Side-chain swaps in an antibody against an Algoriphagus protein

The target is a DUF2442 domain-containing protein from Algoriphagus.

Target sequence: MERVKKIELIREKTIEFEFSDGSKSQIDFDKFLGDSTLTNPLNQSDYFAQVKIYEDGRGIYWPNGLDFCADFLKRSSFDIHISQFQAT

Starting antibody Fv, numbered sequentially along each chain (H: marks heavy-chain residues, L: light-chain residues, and target residues have no prefix): VH: EVQLVESGGGLVQPGGSLRLSCATSGFIFRYHEMSWVRQPPGKALEWLGFINKPAKGGTTEYSASVKGRFSISRDNSQSILYLQMNTLRAEDSATYYCARASIGSDDLDYWGQGTSVTVSS VL: DIVMTQSPSSLAVSAGEKVTMSCKSSQSVVDDDDGSNLLAWYQQKPGQSPKLLIYWASTRDSGVPDRFTGSGSGTDFTLTINGVQAEDLAVYYCKQYNSGSTFGGGTKLELK

The predicted pose of the binder on its target:
């Protein structure tokens, strides 16, 4: 089971993940924004930036209890290799 | 790439004041807690304090050794961290580092190169 | 404030040997909310800025070699270097970050 090791907020609503296998990927959380009680606060950048990693790496979470498990994050991630090639 | 660059160090007399700057780039500054850490020549690292992200009110906390004499502030629009040092003493002579806390785990994952402060008559 | 005590203050070893150093806190560094050990290890090579090695007591930062192992919980922590290399010559600091932050006094690693 893959675990979240490290995160970086690289753009508004975009998080880069490093997983326990050393792989990196990016997710744009704009697609998860909405007006439900759990998702609506993500619309505020200051709230979004309060994301934390569970110590066991099983996922990420926000203060209101919204969380995403590591397996979901790995399956849903955007590929960052195009950006890396363009930077090199 | 993440960069932190301290400046503003120099020679100052006891009782004087000095303001250090830490210019940052390569990350979204307002999302990170920031710390100041010093190291007197040949001695251990000493954490001085931190300033929280704006999302948590930009609150500050200081070590007992500098509380009341030093203050930390941040300019989130320019991505600059500051350390105001007042009532300087000889024991404040050190290299001063700024460091950022990582998102999610709050460890100090990037450090600047440091700026030297010498308090001497 | 939480006091961090490192031992030994210095040690000298031959390349390839196993090194163990201790860090003890005066109070628990465990986060009351989630049980994580808020203890980090930093490496500072001569003339360089500190570099993060380990956080949460045992999680290696990106790019840190497997020979570095952090262990312990609560108030007693250990950094182990299994197979010391020449580039490991440095001072090693622990830091608690549960209540403010406090560095230990450091352990200087030298090669014989």
């Amino acid at each position: 089971m893959e675990r979240v090791k490290k995160i970086e907020l690289i753009r508004e609503k975009t998080i880069e993940f490093e997983f326990s296998d050393g792989s990196k990927s990016q997710i744009d959380f704009d697609k998860f924004l909405g007006d439900s009680t759990l998702t609506n606060p993500l619309n505020q950048s200051d709230y979004f930036a309060q994301v934390k990693i569970y110590e066991d790496g099983r996922g990420i979470y926000w203060p209101n209890g919204l969380d995403f498990c590591a397996d979901f994050l790995k399956r849903s991630s955007f590929d960052i290799h195009i950006s890396q090639f363009q930077a090199t | 790439e993440v960069q932190l660059v301290e400046s503003g160090g120099g020679l100052v007399q006891p009782g004087g004041s000095l303001r250090l700057s830490c210019a940052t780039s390569g990350f979204i500054f307002r999302y990170h807690e920031m710390s100041w850490v010093r190291q007197p020549p040949g001695k251990a690292l000493e954490w001085l304090g931190f300033i929280n992200k704006p999302a948590k009110g930009g609150t500050t906390e200081y070590s007992a050794s500098v509380k009341g004499r030093f203050s930390i502030s941040r300019d989130n629009s320019q991505s600059i961290l500051y350390l105001q040092m007042n009532t300087l003493r000889a024991e404040d002579s050190a290299t001063y580092y700024c460091a950022r806390a990582s998102i999610g785990s709050d460890d100090l994952d990037y450090w600047g190169q440091g700026t030297s402060v010498t308090v001497s008559s | 404030d939480i006091v961090m005590t490192q031992s030994p203050s210095s040690l000298a070893v031959s390349a390839g040997e196993k090194v163990t150093m201790s860090c003890k806190s005066s109070q628990s560094v465990v986060d009351d909310d989630d049980g994580s050990n808020l203890l980090a290890w930093y490496q500072q090579k001569p003339g360089q800025s500190p570099k993060l090695l380990i956080y949460w007591a045992s999680t290696r930062d990106s790019g840190v070699p497997d020979r570095f192992t952090g262990s312990g919980s609560g108030t007693d922590f250990t950094l182990t270097i299994n197979g010391v290399q020449a580039e490991d010559l440095a001072v090693y600091y622990c830091k608690q970050y549960n209540s403010g932050s406090t560095f230990g006094g450091g352990t200087k690693l030298e090669l014989k």

Every structure and change in binding described here is computed, not measured.

Does H:K53Q+L:Y97W leave the antibody's affinity intact? Prediction: affinity actually increases, and this design becomes the incumbent, the best so far. In CDR-H2, H:K53 hydrogen-bonds to the backbone of A49, whereas glutamine only grazes that residue. Nearby, H:K56 gains packing against Q50. Neither tyrosine nor tryptophan at L:97, in CDR-L3, holds a steady contact. The contacts do not clearly explain the gain, and neither swap can take the credit alone.

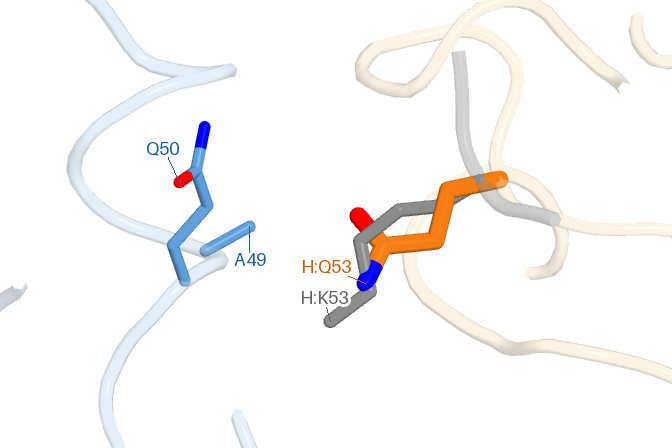
H:K53Q beside A49 and Q50, with the old side chain gray, the new one orange and the target's residues blue. Each close-up shows one of several predicted models, with close polar atoms joined by dashes; the text counts only contacts that most of the models share.

Is H:Y31D+L:D61N enhancing, neutral or detrimental for affinity? Prediction: strongly detrimental, so the incumbent stays. H:Y31, in CDR-H1, lies against L9 and A49, but aspartate reaches only L9. In CDR-L2, neutral asparagine gives up the salt bridge from L:D61 to K6, and H:K56 also leaves Q50. Both the smaller hydrophobic contact and the missing charge pair could contribute.

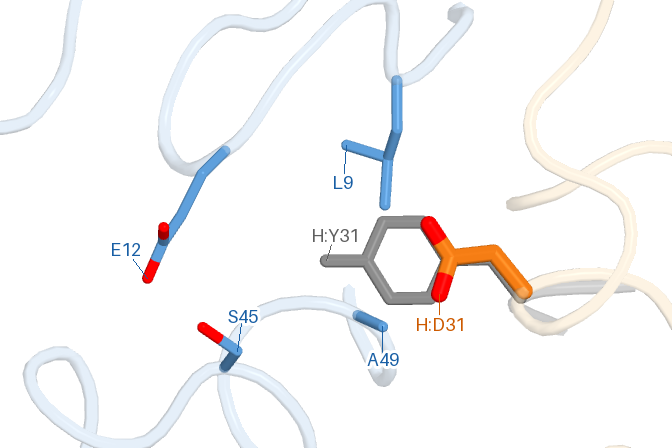
H:Y31D with target residues L9, E12, S45 and A49.

Does H:Y31I+H:I103P reduce binding to the target? Prediction: yes, and the pair is discarded. Isoleucine keeps the tyrosine's contacts with L9 and A49. In CDR-H3, H:I103 packs against I7 and L9, while proline meets I7 and E8, and the salt bridge from H:D109 to K6 disappears. Proline restricts the backbone and may distort the loop, though this step cannot separate the two swaps.

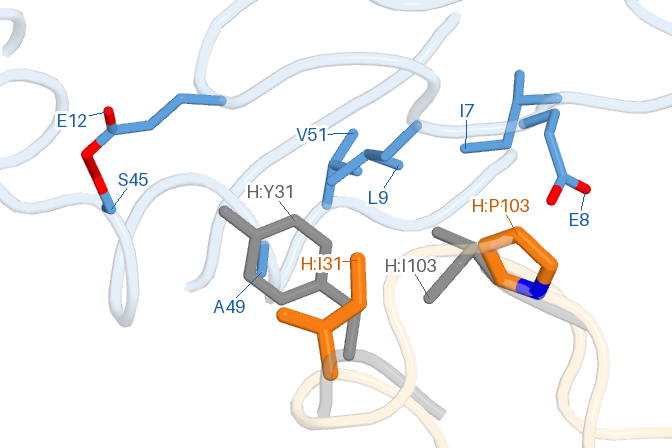
H:Y31I+H:I103P with target residues I7, E8, L9 and A49.

Would you expect L:S36A to destabilise the complex? Prediction: no, stability likely stays about the same, and the incumbent is kept. Alanine rests against E55 just as this CDR-L1 serine does, although neighbouring L:N37 loses its backbone hydrogen bond to E55. Neither that bond nor the serine hydroxyl appears essential.

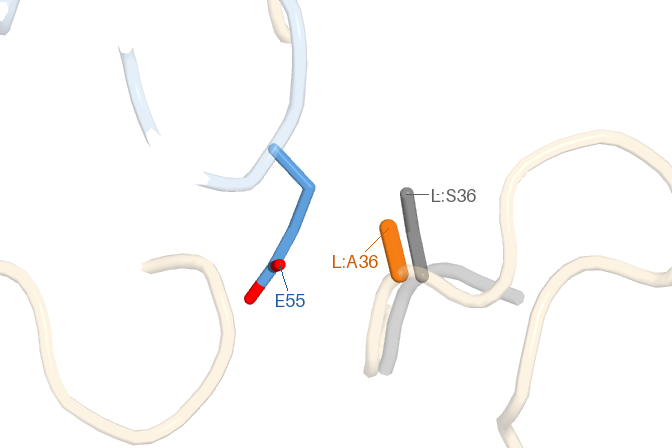
L:S36A beside target residue E55.

Tighter or looser binding after H:D109N+L:G35R? Prediction: looser, so neither swap is kept. H:D109, in CDR-H3, pairs with K6 but also sits near the like-charged E8. Asparagine removes both the attraction and the repulsion, and only brushes K6. Arginine at L:35, in CDR-L1, skims E55 as glycine does, forming no salt bridge. The bridge to K6 may be worth more than the relief from E8.

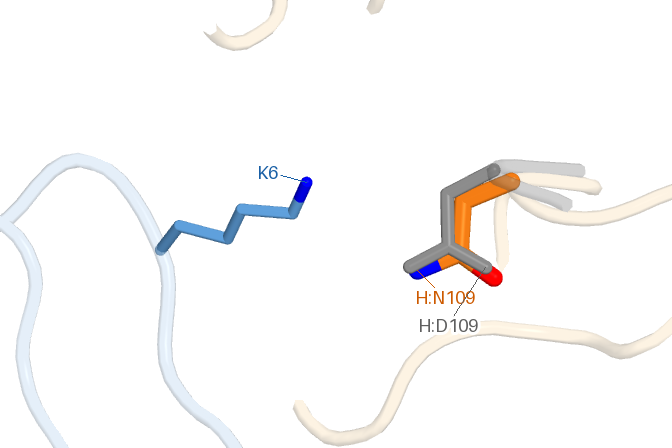
H:D109N beside target residue K6.

Does binding go down after H:I28G? Prediction: yes, it goes down sharply, and the isoleucine stays. In the incumbent this CDR-H1 side chain packs against R11. Glycine makes only a faint contact with L9, and H:K56 loses Q50. With one swap, the inference is cleaner: this position seems to need nonpolar bulk, though glycine may also make the loop more flexible.

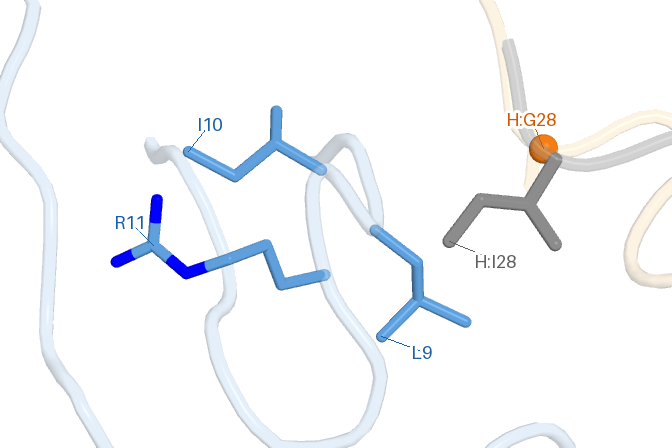
H:I28G with target residues L9, I10 and R11.

Does H:Y31G+H:D109N leave affinity intact? Prediction: no, affinity drops, and the incumbent stands. Glycine abandons L9 and hardly reaches A49, while asparagine again forfeits the bridge to K6. H:I28 picks up L9 and H:A55 picks up Q50, but two backbone hydrogen bonds vanish, H:G104 to I53 and L:N37 to E55. The new packing apparently cannot repay these losses, and the blame cannot be divided between the swaps.

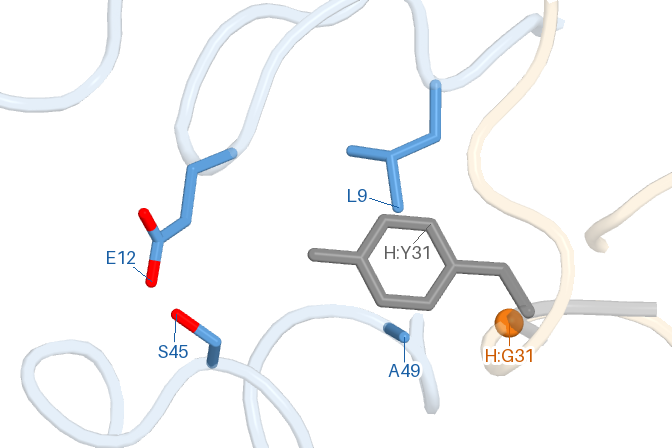
H:Y31G with target residues L9, E12, S45 and A49.

How would you classify H:I28L for affinity: enhancing, neutral or detrimental? Prediction: enhancing, and it joins the incumbent. Leucine keeps R11 and adds L9. H:Y31 now packs against E12 and hydrogen-bonds to it, while H:I103 lets go of L9. Leucine is the same size as isoleucine but branches farther from the backbone, so the gain probably comes from shape. Set beside the glycine result, this suggests that both bulk and its placement matter.

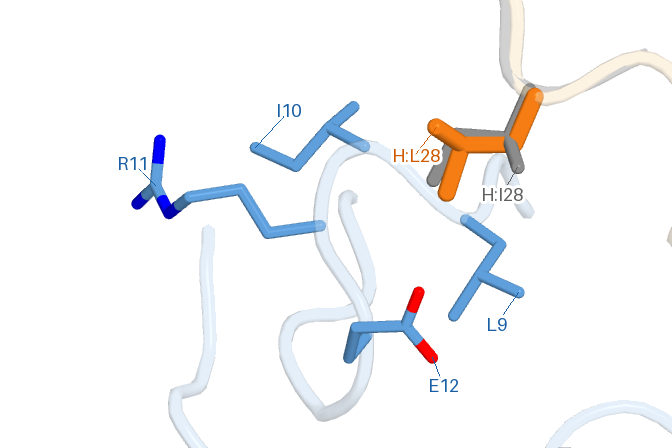
H:I28L with target residues L9, I10, R11 and E12.

Does H:G104D reduce binding? Prediction: yes, greatly, so the swap is dropped. H:G104, in CDR-H3, makes a backbone-to-backbone hydrogen bond with I53. Aspartate loses it and presses against I7 and I53. H:L28 gains I10 and the backbone of H:I103 bonds to K52, but H:Y31 loses E12 and L:S36 loses E55. A charged group between two isoleucines is likely costly, and may displace a backbone that glycine allows to come close.

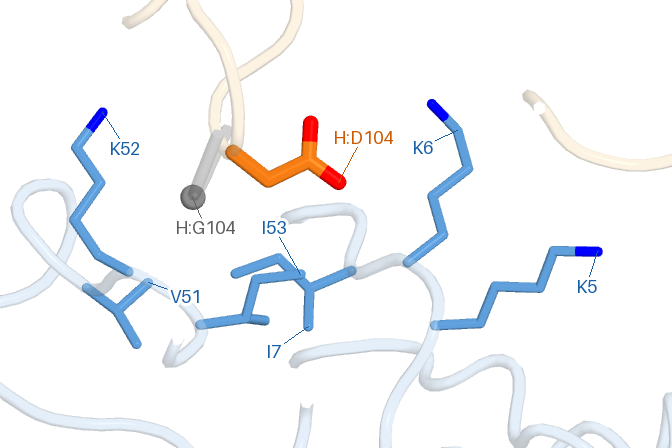
H:G104D with target residues I7, V51, K52 and I53.

Would you expect L:T59V to destabilise the complex? Prediction: no, stability is likely much the same, and the incumbent is unchanged. This CDR-L2 threonine only brushes K5, and valine brushes K5 and E55. Exchanging a hydroxyl for a methyl preserves the shape, and probably matters little where contact is so light.

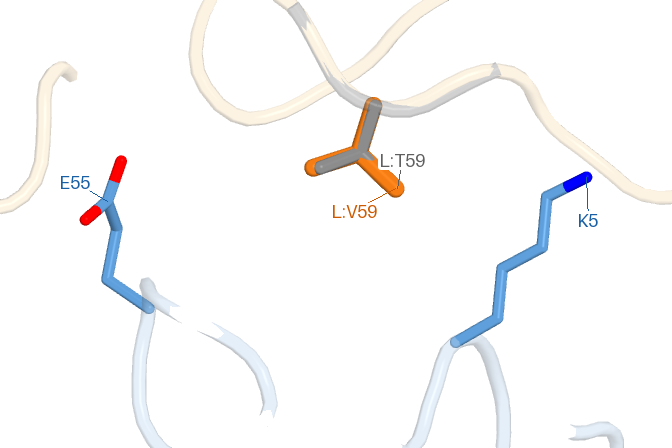
L:T59V with target residues K5 and E55.

Is binding tighter or looser after H:A55G? Prediction: tighter, giving a new incumbent. Alanine in CDR-H2 packs against D46, whereas glycine makes a backbone hydrogen bond to Q50. Removing the methyl group may let the loop settle against this helical part of the target, trading a small packing contact for a polar one.

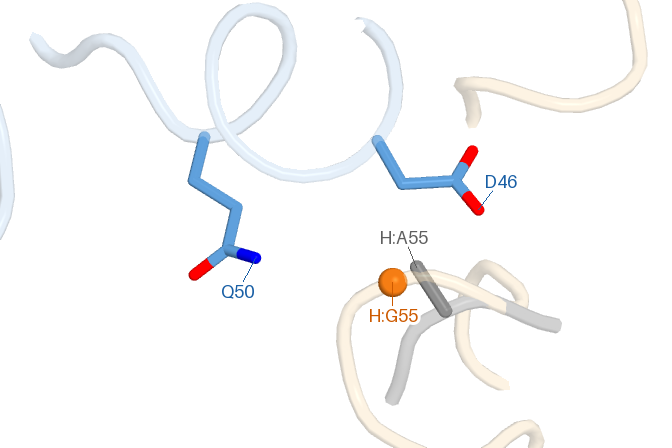
H:A55G with target residues D46 and Q50.

After H:R100E+L:D31T, does binding go down? Prediction: yes, it does, and both swaps are set aside. H:R100, in CDR-H3, forms a salt bridge with E8. Glutamate has the same charge as E8 and makes no lasting contact. L:D31, in CDR-L1, only grazes K52, and threonine loses even that. The broken bridge is the likelier cause, although it is not isolated here.

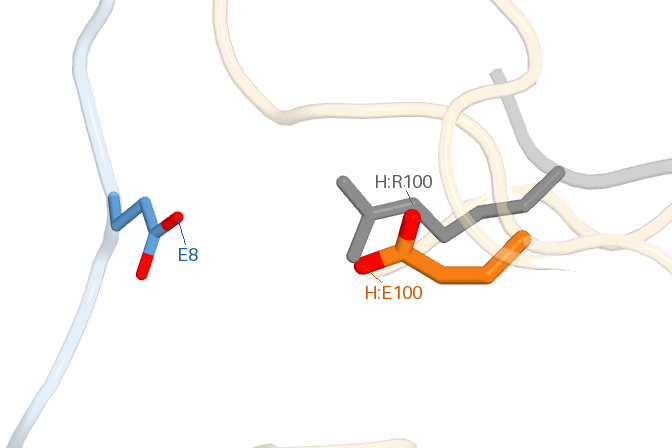
H:R100E beside target residue E8.

Does L:G35V+L:S62T leave affinity intact? Prediction: yes, affinity is about level, and the incumbent remains. Valine at L:35 skims E55 no more firmly than glycine. In CDR-L2, threonine preserves the hydrogen bond from L:S62 to E18 and adds packing there. The retained hydroxyl presumably does the same job, and the added bulk brings no evident benefit.

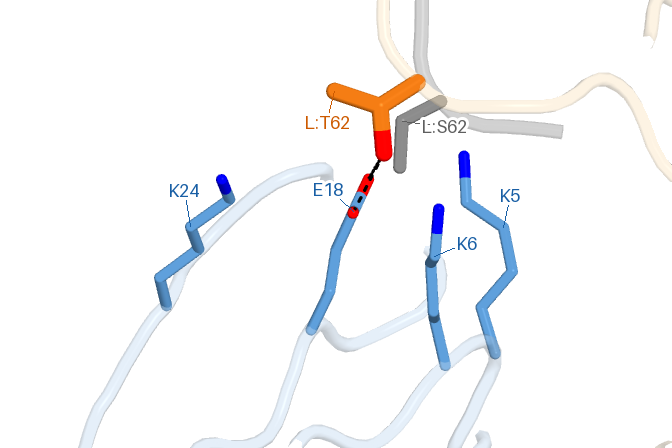
L:G35V+L:S62T, showing position L:62 with target residues K5, K6, E18 and K24.

Is H:R100T enhancing, neutral or detrimental for affinity? Prediction: strongly detrimental, so arginine stays. Short, neutral threonine loses the bridge to E8 and finds no stable partner. H:F27 and H:H32 take up contacts with E8, H:L28 gains I10, and H:D109 is no longer close to E8, but H:G55 and H:K56 both lose Q50. The arginine seems to hold the wider arrangement in place. The contacts do not settle why this costs more than the pair containing glutamate.

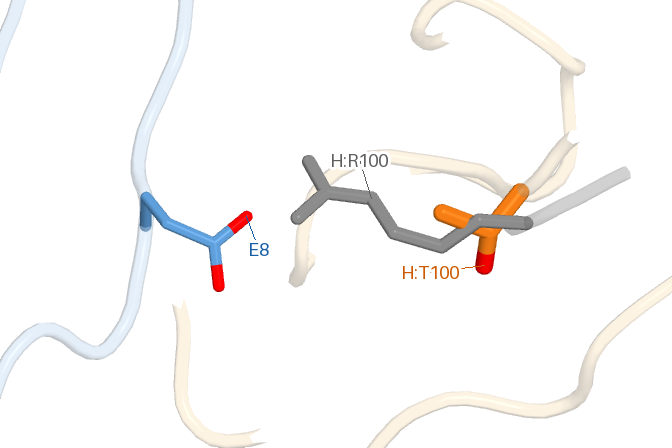
H:R100T beside target residue E8.

Does H:G104D reduce binding now that the incumbent carries H:A55G? Prediction: yes, again by a wide margin, and it is not kept. Aspartate hydrogen-bonds to the backbone of I7 and packs against I7 and I53, but glycine's backbone bond to I53 is gone. H:L28 gains I10 and H:I103 gains V51, while H:K56 comes near the like-charged K52 and L:D34 loses a hydrogen bond to Y61. The same outcome in two backgrounds suggests that this spot suits glycine far better, even when aspartate finds a polar partner.

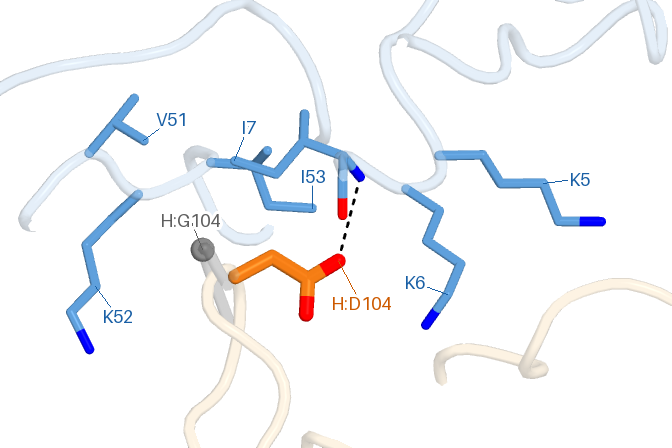
H:G104D in the design carrying H:A55G, with target residues I7, V51, K52 and I53.

The best design overall is H:I28L+H:K53Q+H:A55G+L:Y97W. It is predicted to bind far better than the starting antibody, and its interface is modelled with confidence.

Final sequence: VH: EVQLVESGGGLVQPGGSLRLSCATSGFLFRYHEMSWVRQPPGKALEWLGFINQPGKGGTTEYSASVKGRFSISRDNSQSILYLQMNTLRAEDSATYYCARASIGSDDLDYWGQGTSVTVSS VL: DIVMTQSPSSLAVSAGEKVTMSCKSSQSVVDDDDGSNLLAWYQQKPGQSPKLLIYWASTRDSGVPDRFTGSGSGTDFTLTINGVQAEDLAVYYCKQWNSGSTFGGGTKLELK

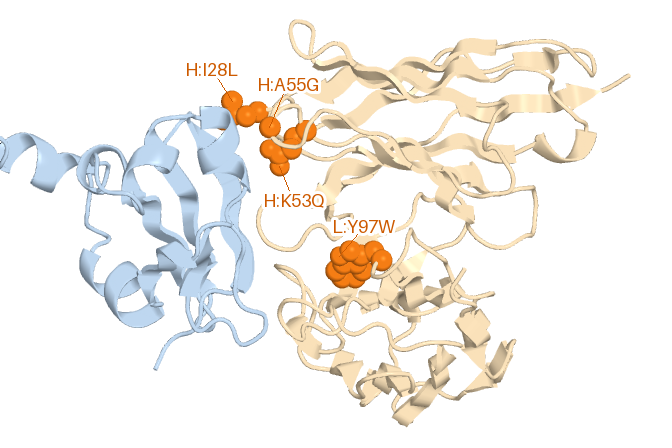
The whole final complex, with the target pale blue, the antibody pale orange and side chains that differ from the start as orange spheres.

What, then, does this target want from a binder? Along its strand from K5 to R11, the predictions favor matched charges and well-shaped nonpolar side chains. The clearest cases are arginine at H:100 for E8 and leucine at H:28 against L9 and R11. They also favor aspartates at H:109 and L:61 for K6, isoleucine at H:103 against I7, and tyrosine at H:31, which spans L9, E12, S45, D46 and A49. These four were changed only in paired swaps, so their individual worth is less certain.

Where the antibody's backbone makes the bond, the predictions favor glycine: H:104 for I53 and H:55 for Q50. H:K53Q and L:Y97W are supported only as a pair, and the small changes tried at L:36, L:59 and L:62 make little difference. The swaps to avoid, by these predictions, are those that strip the side chain from H:28, remove the charges facing E8 and K6, or push an aspartate between I7 and I53.